# Mutating an antibody against a gamma-butyrobetaine hydroxylase-like domain

This site posed a problem of mixed chemistry. Its strands and loops placed acidic side chains beside hydrophobic ones and exposed backbone groups, so a binder had to cover greasy surface without leaving polar atoms stranded. The target was a gamma-butyrobetaine hydroxylase-like domain-containing protein from Ferrovibrio sp., and the binder was an antibody Fv. All structures and mutation effects described here came from computational prediction, and none was measured.

Target sequence: MLLAMAAAAVQPDFSGADAPDEIILGDDGRRLELRFPDDAGLAVDADTLRAACRCAWCTKAKVEGAFPGGFSGLRITQIRPIGTYAVNLHFSDGHDRGVFPWSYLRQIAAPGG

Starting design: VH: QVQLVQSGAEVKKPGSSVKVSCKASGGTSSSDEFSWVRQAPGQGLEWMGWILSGLDTVNYAQKFQGRVIITADESSNTAYMELNSLKSEDTAVYYCAKDSVDSPGVIIIILHPPFSIWGQGTMVTVSS VL: DIVLTQTPLSLPVSLGDQASISCRSSQSLLHSNGSTYLHWYLQKPGQSPKLLIYKVSNRASGVPDRFSGSGSGTDFTLKISRVEAEDLGVYFCSQAYSWEEITFGAGTKLELK

Binder residues carry the prefix H: for the heavy chain or L: for the light chain, and unprefixed residues belong to the target. Numbering runs sequentially along each chain. Each round was built on, and compared with, the best design so far, called the template.

In the starting model, CDR-H3 ran alongside a target strand, making backbone hydrogen bonds to Asp21, Ile23 and Leu25. CDR-H2 and CDR-L3 covered the stretch from Thr77 to Thr84, while CDR-L1 met the loop around Ala17.

## Round 1: H:L111I

Here H:L111I kept predicted binding about steady, and the template stayed as it was. Like the leucine, isoleucine at this CDR-H3 position lay against Pro20, Asp21, Ile23 and Trp102 and kept the backbone hydrogen bond to Asp21. Nearby, L:Trp99 exchanged contact with Trp102 for Ile79. The site apparently accepted either branching pattern in an aliphatic side chain of this size.

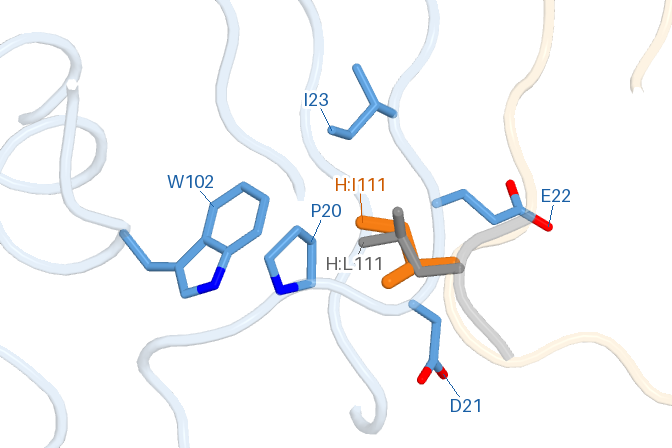
H:L111I is shown with Pro20, Asp21, Glu22, Ile23 and Trp102, with the old side chain gray, the new one orange and the target's residues blue. Each close-up shows one of several predicted models, with close polar atoms joined by dashes; the discussion ignores those that don't recur across predictions.

## Round 2: H:D32Y

Our model suggested that H:D32Y greatly enhanced recognition of the target, and this variant became the template. Neither residue at this CDR-H1 position touched the target consistently, so the contacts did not explain the gain. Tyrosine may have supported the neighboring loops, or removing a negative charge may have helped near an acidic site, but both ideas were conjecture.

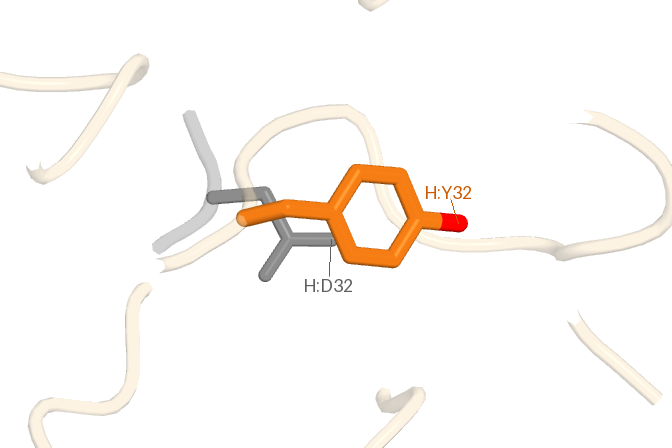
H:D32Y is shown with no target residue close enough to draw.

## Round 3: H:V106I/H:I107V

The H:V106I/H:I107V variant showed sharply reduced predicted binding and was set aside. In CDR-H3, H:Val106 had touched Ile24 and Gly26, whereas isoleucine touched only Ile24. H:Val107 kept the backbone hydrogen bond to Leu25 but lost the packing that the longer isoleucine had provided. L:Tyr97 also came away from Thr84. Backbone pairing seemed to need support from well-fitted side chains, although neither mutation could be blamed individually.

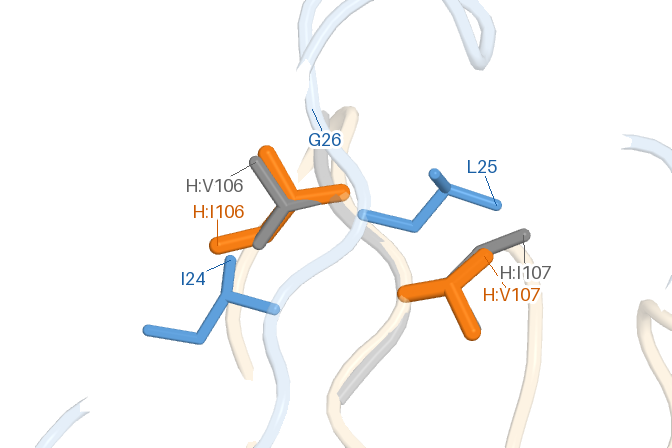
H:V106I/H:I107V is shown with Ile24, Leu25 and Gly26.

## Round 4: L:Y37R

L:Y37R deserves a look because it severely impaired predicted binding, leaving the template unchanged. The CDR-L1 tyrosine had formed a hydrogen bond with Asp21. Arginine might have offered that carboxylate a salt bridge, yet the variant could not be placed reliably on the target. Perhaps its long, flexible side chain fitted poorly beside L:Lys55, a positive residue already paired with Asp21.

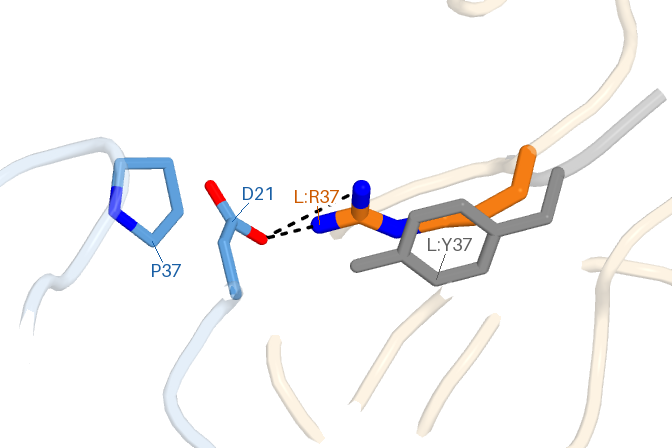
L:Y37R is shown with Asp21 and Pro37.

## Round 5: H:L111Y

With H:L111Y, the binder's engagement with the target was expected to be much weaker, and the mutation was dropped. Leucine had nestled among Pro20, Asp21, Ile23 and Trp102, but tyrosine yielded no dependable binding geometry. Since isoleucine had been tolerated, the likely difficulty was fitting a larger, rigid ring and its hydroxyl into this mostly nonpolar space.

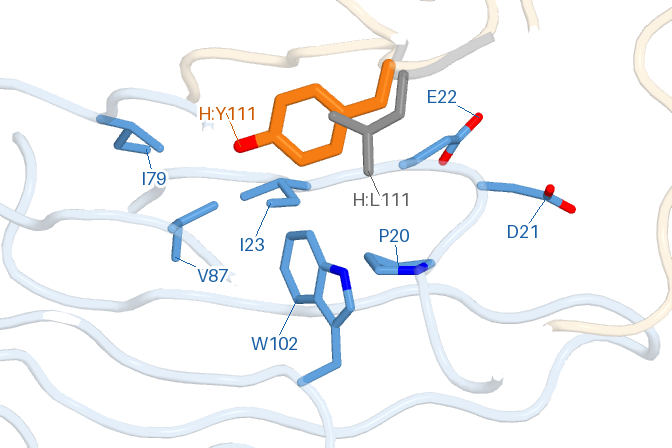
H:L111Y is shown with Pro20, Asp21, Glu22, Ile23, Ile79, Val87 and Trp102.

## Round 6: H:V58I

Here H:V58I lowered predicted binding and was not kept. Both valine and isoleucine at this CDR-H2 position only grazed Arg80. The visible difference lay at H:Leu55, which lost contact with Gln78. The added methyl group may have nudged the loop without gaining useful contact of its own.

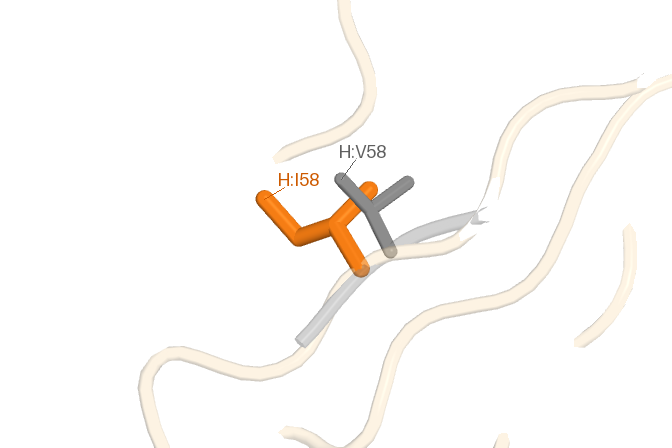
H:V58I is shown without target residues, none being near enough to include.

## Round 7: H:I109L

The model suggested that H:I109L enhanced recognition, and it joined H:D32Y in the template. Both residues made the CDR-H3 backbone hydrogen bond to Ile23, but isoleucine had rested on Ile79, whereas leucine reached Ile23 and Pro81. H:Thr57 gained a hydrogen bond to Gln78, and L:Trp99 settled against Gly83 and Thr84 as L:Tyr97 lost its hold on Thr84. Moving the branch point one carbon outward plausibly let the side chain fit better between the two target strands.

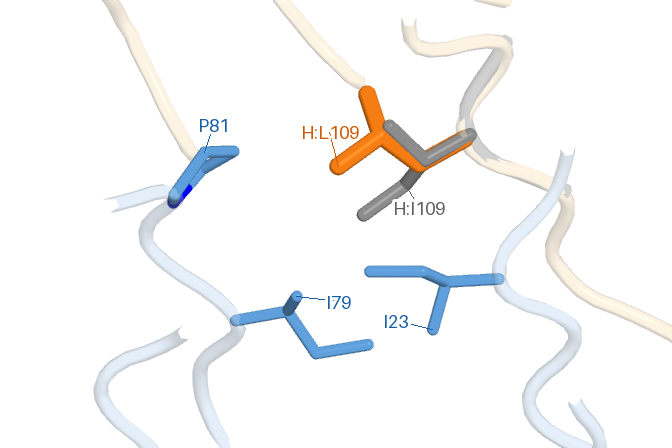
H:I109L is shown with Ile23, Ile79 and Pro81.

## Round 8: H:I108T

The H:I108T variant showed reduced binding in the prediction, so isoleucine stayed. It had spanned Glu22 and Ile24 from CDR-H3, while the smaller, polar threonine reached only Glu22. Elsewhere, the H:Thr57 bond to Gln78 disappeared, as did the packing of H:Ile107 on Leu25 and L:Asn33 on Pro37. New contacts with Thr77, Ala19 and Thr84 did not compensate. Hydrophobic cover over Ile24 therefore seemed valuable.

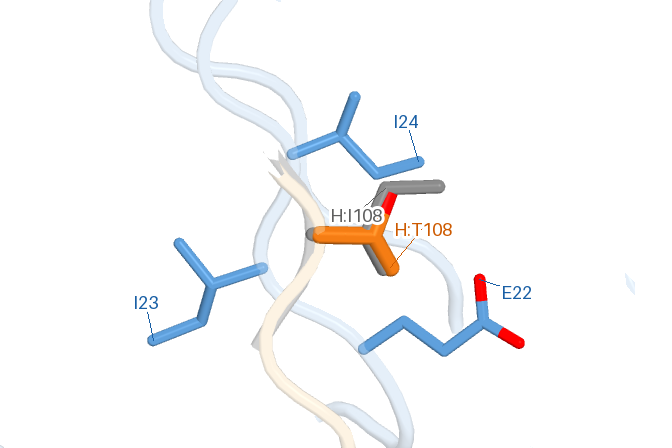
H:I108T is shown with Glu22, Ile23 and Ile24.

## Round 9: H:L109N

H:L109N merits attention because it strongly impaired modelled binding, and it was rejected. The leucine had packed against Ile23 and Pro81, but with asparagine the complex had no reliable arrangement. The two side chains have similar shapes, which pointed to polarity as the cause. Burying an amide among hydrocarbons costs it hydrogen bonds to water and offers little in return.

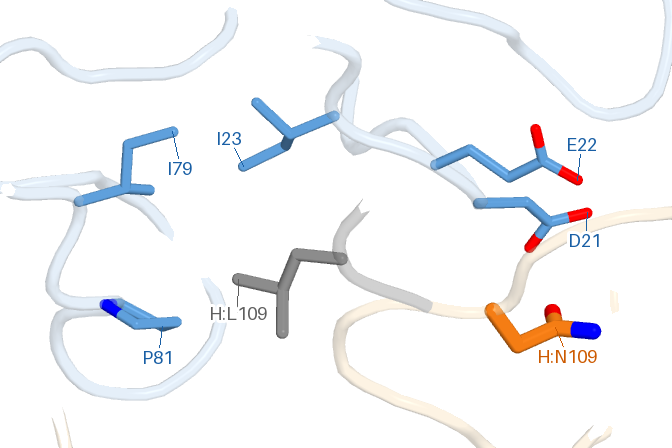
H:L109N is laid onto the earlier design's pose, with Asp21, Glu22, Ile23, Ile79 and Pro81.

## Round 10: L:Y37L

Once the binder took on L:Y37L, its predicted engagement was greatly impaired, and the template again kept tyrosine. That residue both packed against Asp21 and hydrogen-bonded to it, whereas the leucine variant had no convincing position on the target. Leucine has neither an aromatic ring nor a hydroxyl. Together with the arginine result, this suggested that neither hydrophobicity nor positive charge alone could replace tyrosine.

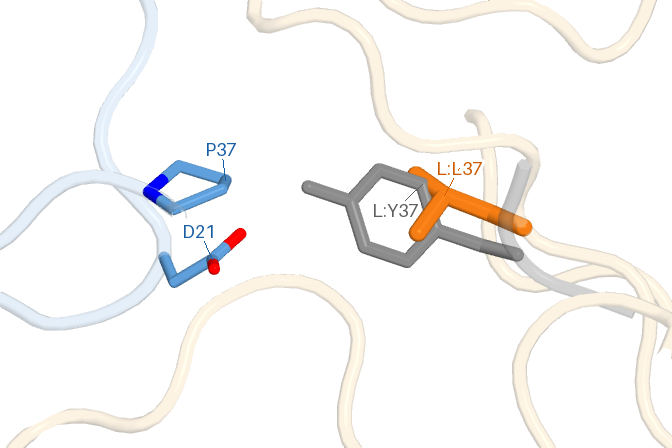
L:Y37L is shown with Asp21 and Pro37.

## Round 11: H:I107L/L:Y97S

Here H:I107L/L:Y97S lowered predicted binding, and neither mutation was carried forward. H:Leu107 retained the backbone bond to Leu25 but lost the packing against it, as valine had earlier. In CDR-L3, serine gave up the tyrosine's glancing contact with Thr84. Isoleucine may have suited H:107 best in both length and branching, but that position was never changed alone.

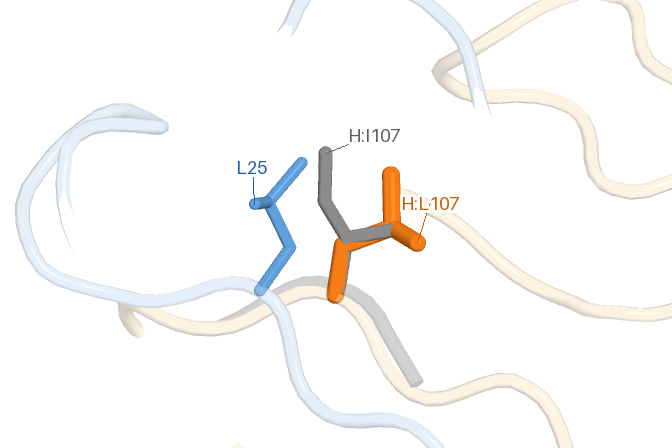
H:I107L is shown with Leu25.

## Round 12: L:N33D

Our model suggested that L:N33D greatly hindered recognition, so it was discarded. The CDR-L1 asparagine had hydrogen-bonded to the Ala19 backbone and rested against Pro37. Aspartate lost those contacts and brought a negative charge close to Asp38. The hydrogen bonds from L:Ser32 to Gly16 and from H:Thr57 to Gln78 also vanished. Charge repulsion and the loss of the amide donor probably both contributed.

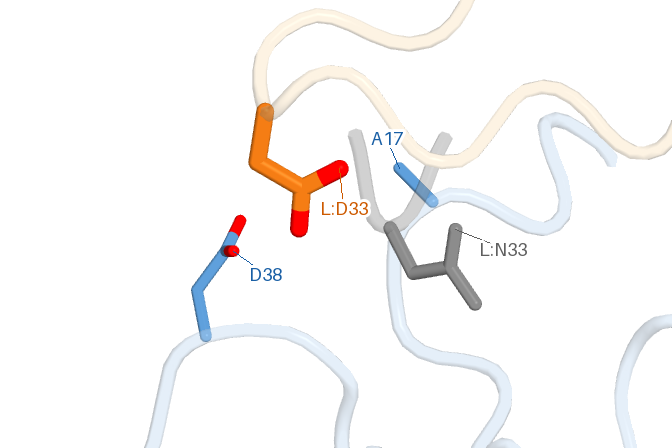
L:N33D is shown with Ala17 and Asp38, with the old binder laid onto the new pose.

## Round 13: L:Y37H

The L:Y37H variant showed much poorer predicted binding and was not adopted. Histidine still hydrogen-bonded to Asp21 but no longer packed against it, and H:Leu111 lost contact with Pro81. A hydrogen bond alone was apparently insufficient. All the replacements tried here were consistent with a need for tyrosine's combination of ring size, reach and hydroxyl.

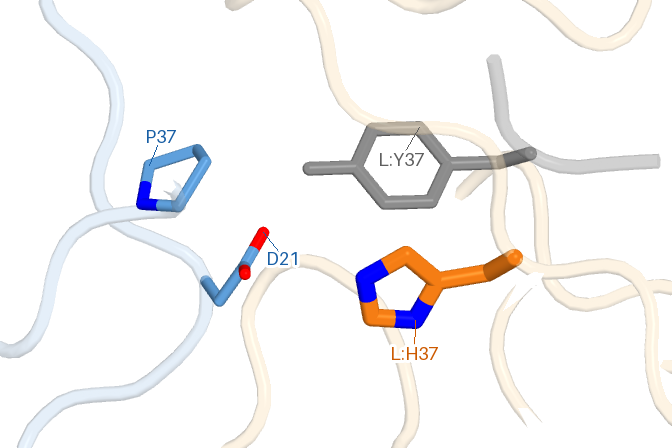
L:Y37H is shown with Asp21 and Pro37.

## Round 14: H:L55W

H:L55W is worth examining because it markedly weakened predicted binding, and the template retained leucine. From CDR-H2, that residue had contacted Leu25, Gln78 and Ile79. With tryptophan, the model found no trustworthy way to seat the binder. The indole was probably too bulky for this spot, however well its hydrophobicity matched.

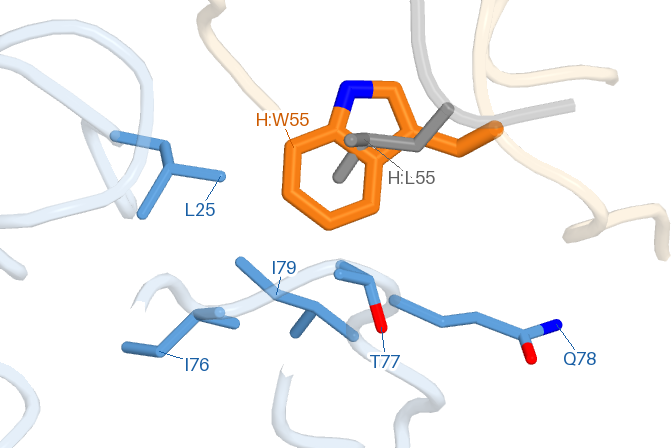
H:L55W is shown with Leu25, Ile76, Thr77, Gln78 and Ile79.

## Round 15: H:I110T/L:S32G

When the binder took on H:I110T/L:S32G, its predicted engagement was enhanced, and the pair entered the template. In CDR-H3, H:Ile110 had packed against Glu22, whereas threonine only brushed Asp21 and Glu22. In CDR-L1, glycine gave up the serine's hydrogen bonds to the Gly16 and Ala17 backbone and its packing on Ala17, merely skimming that loop.

The gains appeared next door. L:Asn33 formed a backbone-to-backbone hydrogen bond with Gly16 and packed on Ala19, while L:His31 reached Thr84. Glycine may have let the loop settle closer, and threonine may have suited its acidic surroundings, but their contributions could not be separated.

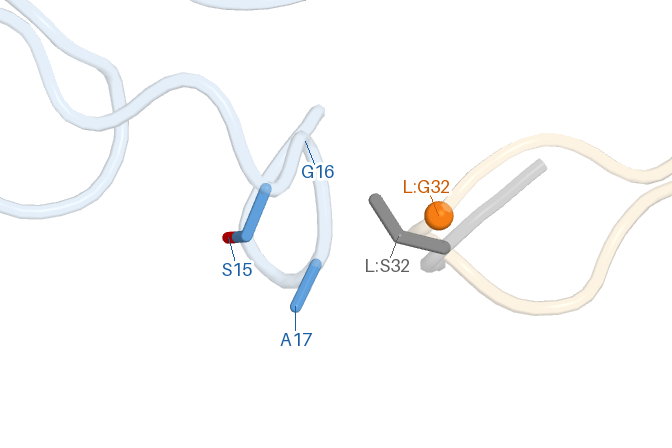
L:S32G is shown with Ser15, Gly16 and Ala17.

## The design with H:D32Y/H:I109L/H:I110T/L:S32G

The best design combined these four mutations. It was predicted to bind far better than the starting antibody, and its interface was modelled with confidence.

Final design: VH: QVQLVQSGAEVKKPGSSVKVSCKASGGTSSSYEFSWVRQAPGQGLEWMGWILSGLDTVNYAQKFQGRVIITADESSNTAYMELNSLKSEDTAVYYCAKDSVDSPGVIILTLHPPFSIWGQGTMVTVSS VL: DIVLTQTPLSLPVSLGDQASISCRSSQSLLHGNGSTYLHWYLQKPGQSPKLLIYKVSNRASGVPDRFSGSGSGTDFTLKISRVEAEDLGVYFCSQAYSWEEITFGAGTKLELK

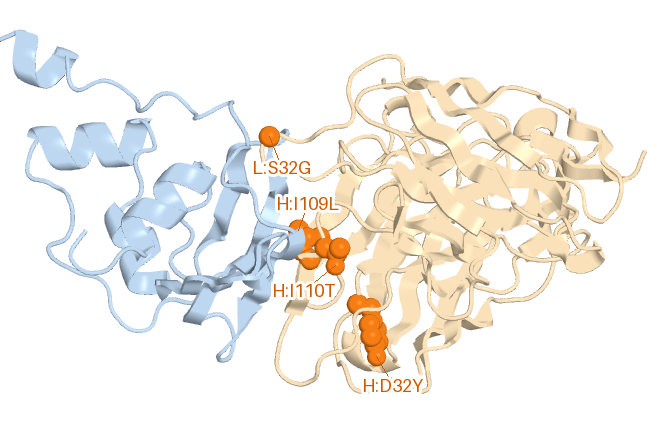
The whole final complex is shown with the target pale blue, the binder pale orange and the side chains that differ from the start as orange spheres.

## What this target wanted from a binder

The predictions favored a CDR-H3 paired with the backbone of Asp21, Ile23 and Leu25 and supported by aliphatic side chains. These were leucine at H:109 against Ile23 and Pro81, leucine or isoleucine at H:111 near Trp102, and isoleucine at H:108 over Ile24. H:Val106 and H:Ile107 were best left alone, on evidence from paired mutations. In CDR-H2, the predictions favored H:Leu55 against Leu25 and Ile79, and valine at H:58.

On the light chain, they favored L:Tyr37 at Asp21 and the neutral amide of L:Asn33 at Ala19. The L:Lys55 salt bridge to Asp21 and the packing of L:Trp99 around Pro81 were present in both the starting and final models, though neither residue was mutated. H:Tyr32 helped without steady contact, and H:Thr110 and L:Gly32 were supported only as a pair.

The models argued against large aromatics at H:55 or H:111, polar residues at H:108 or H:109, negative charge near Asp38, and each replacement tried for L:Tyr37.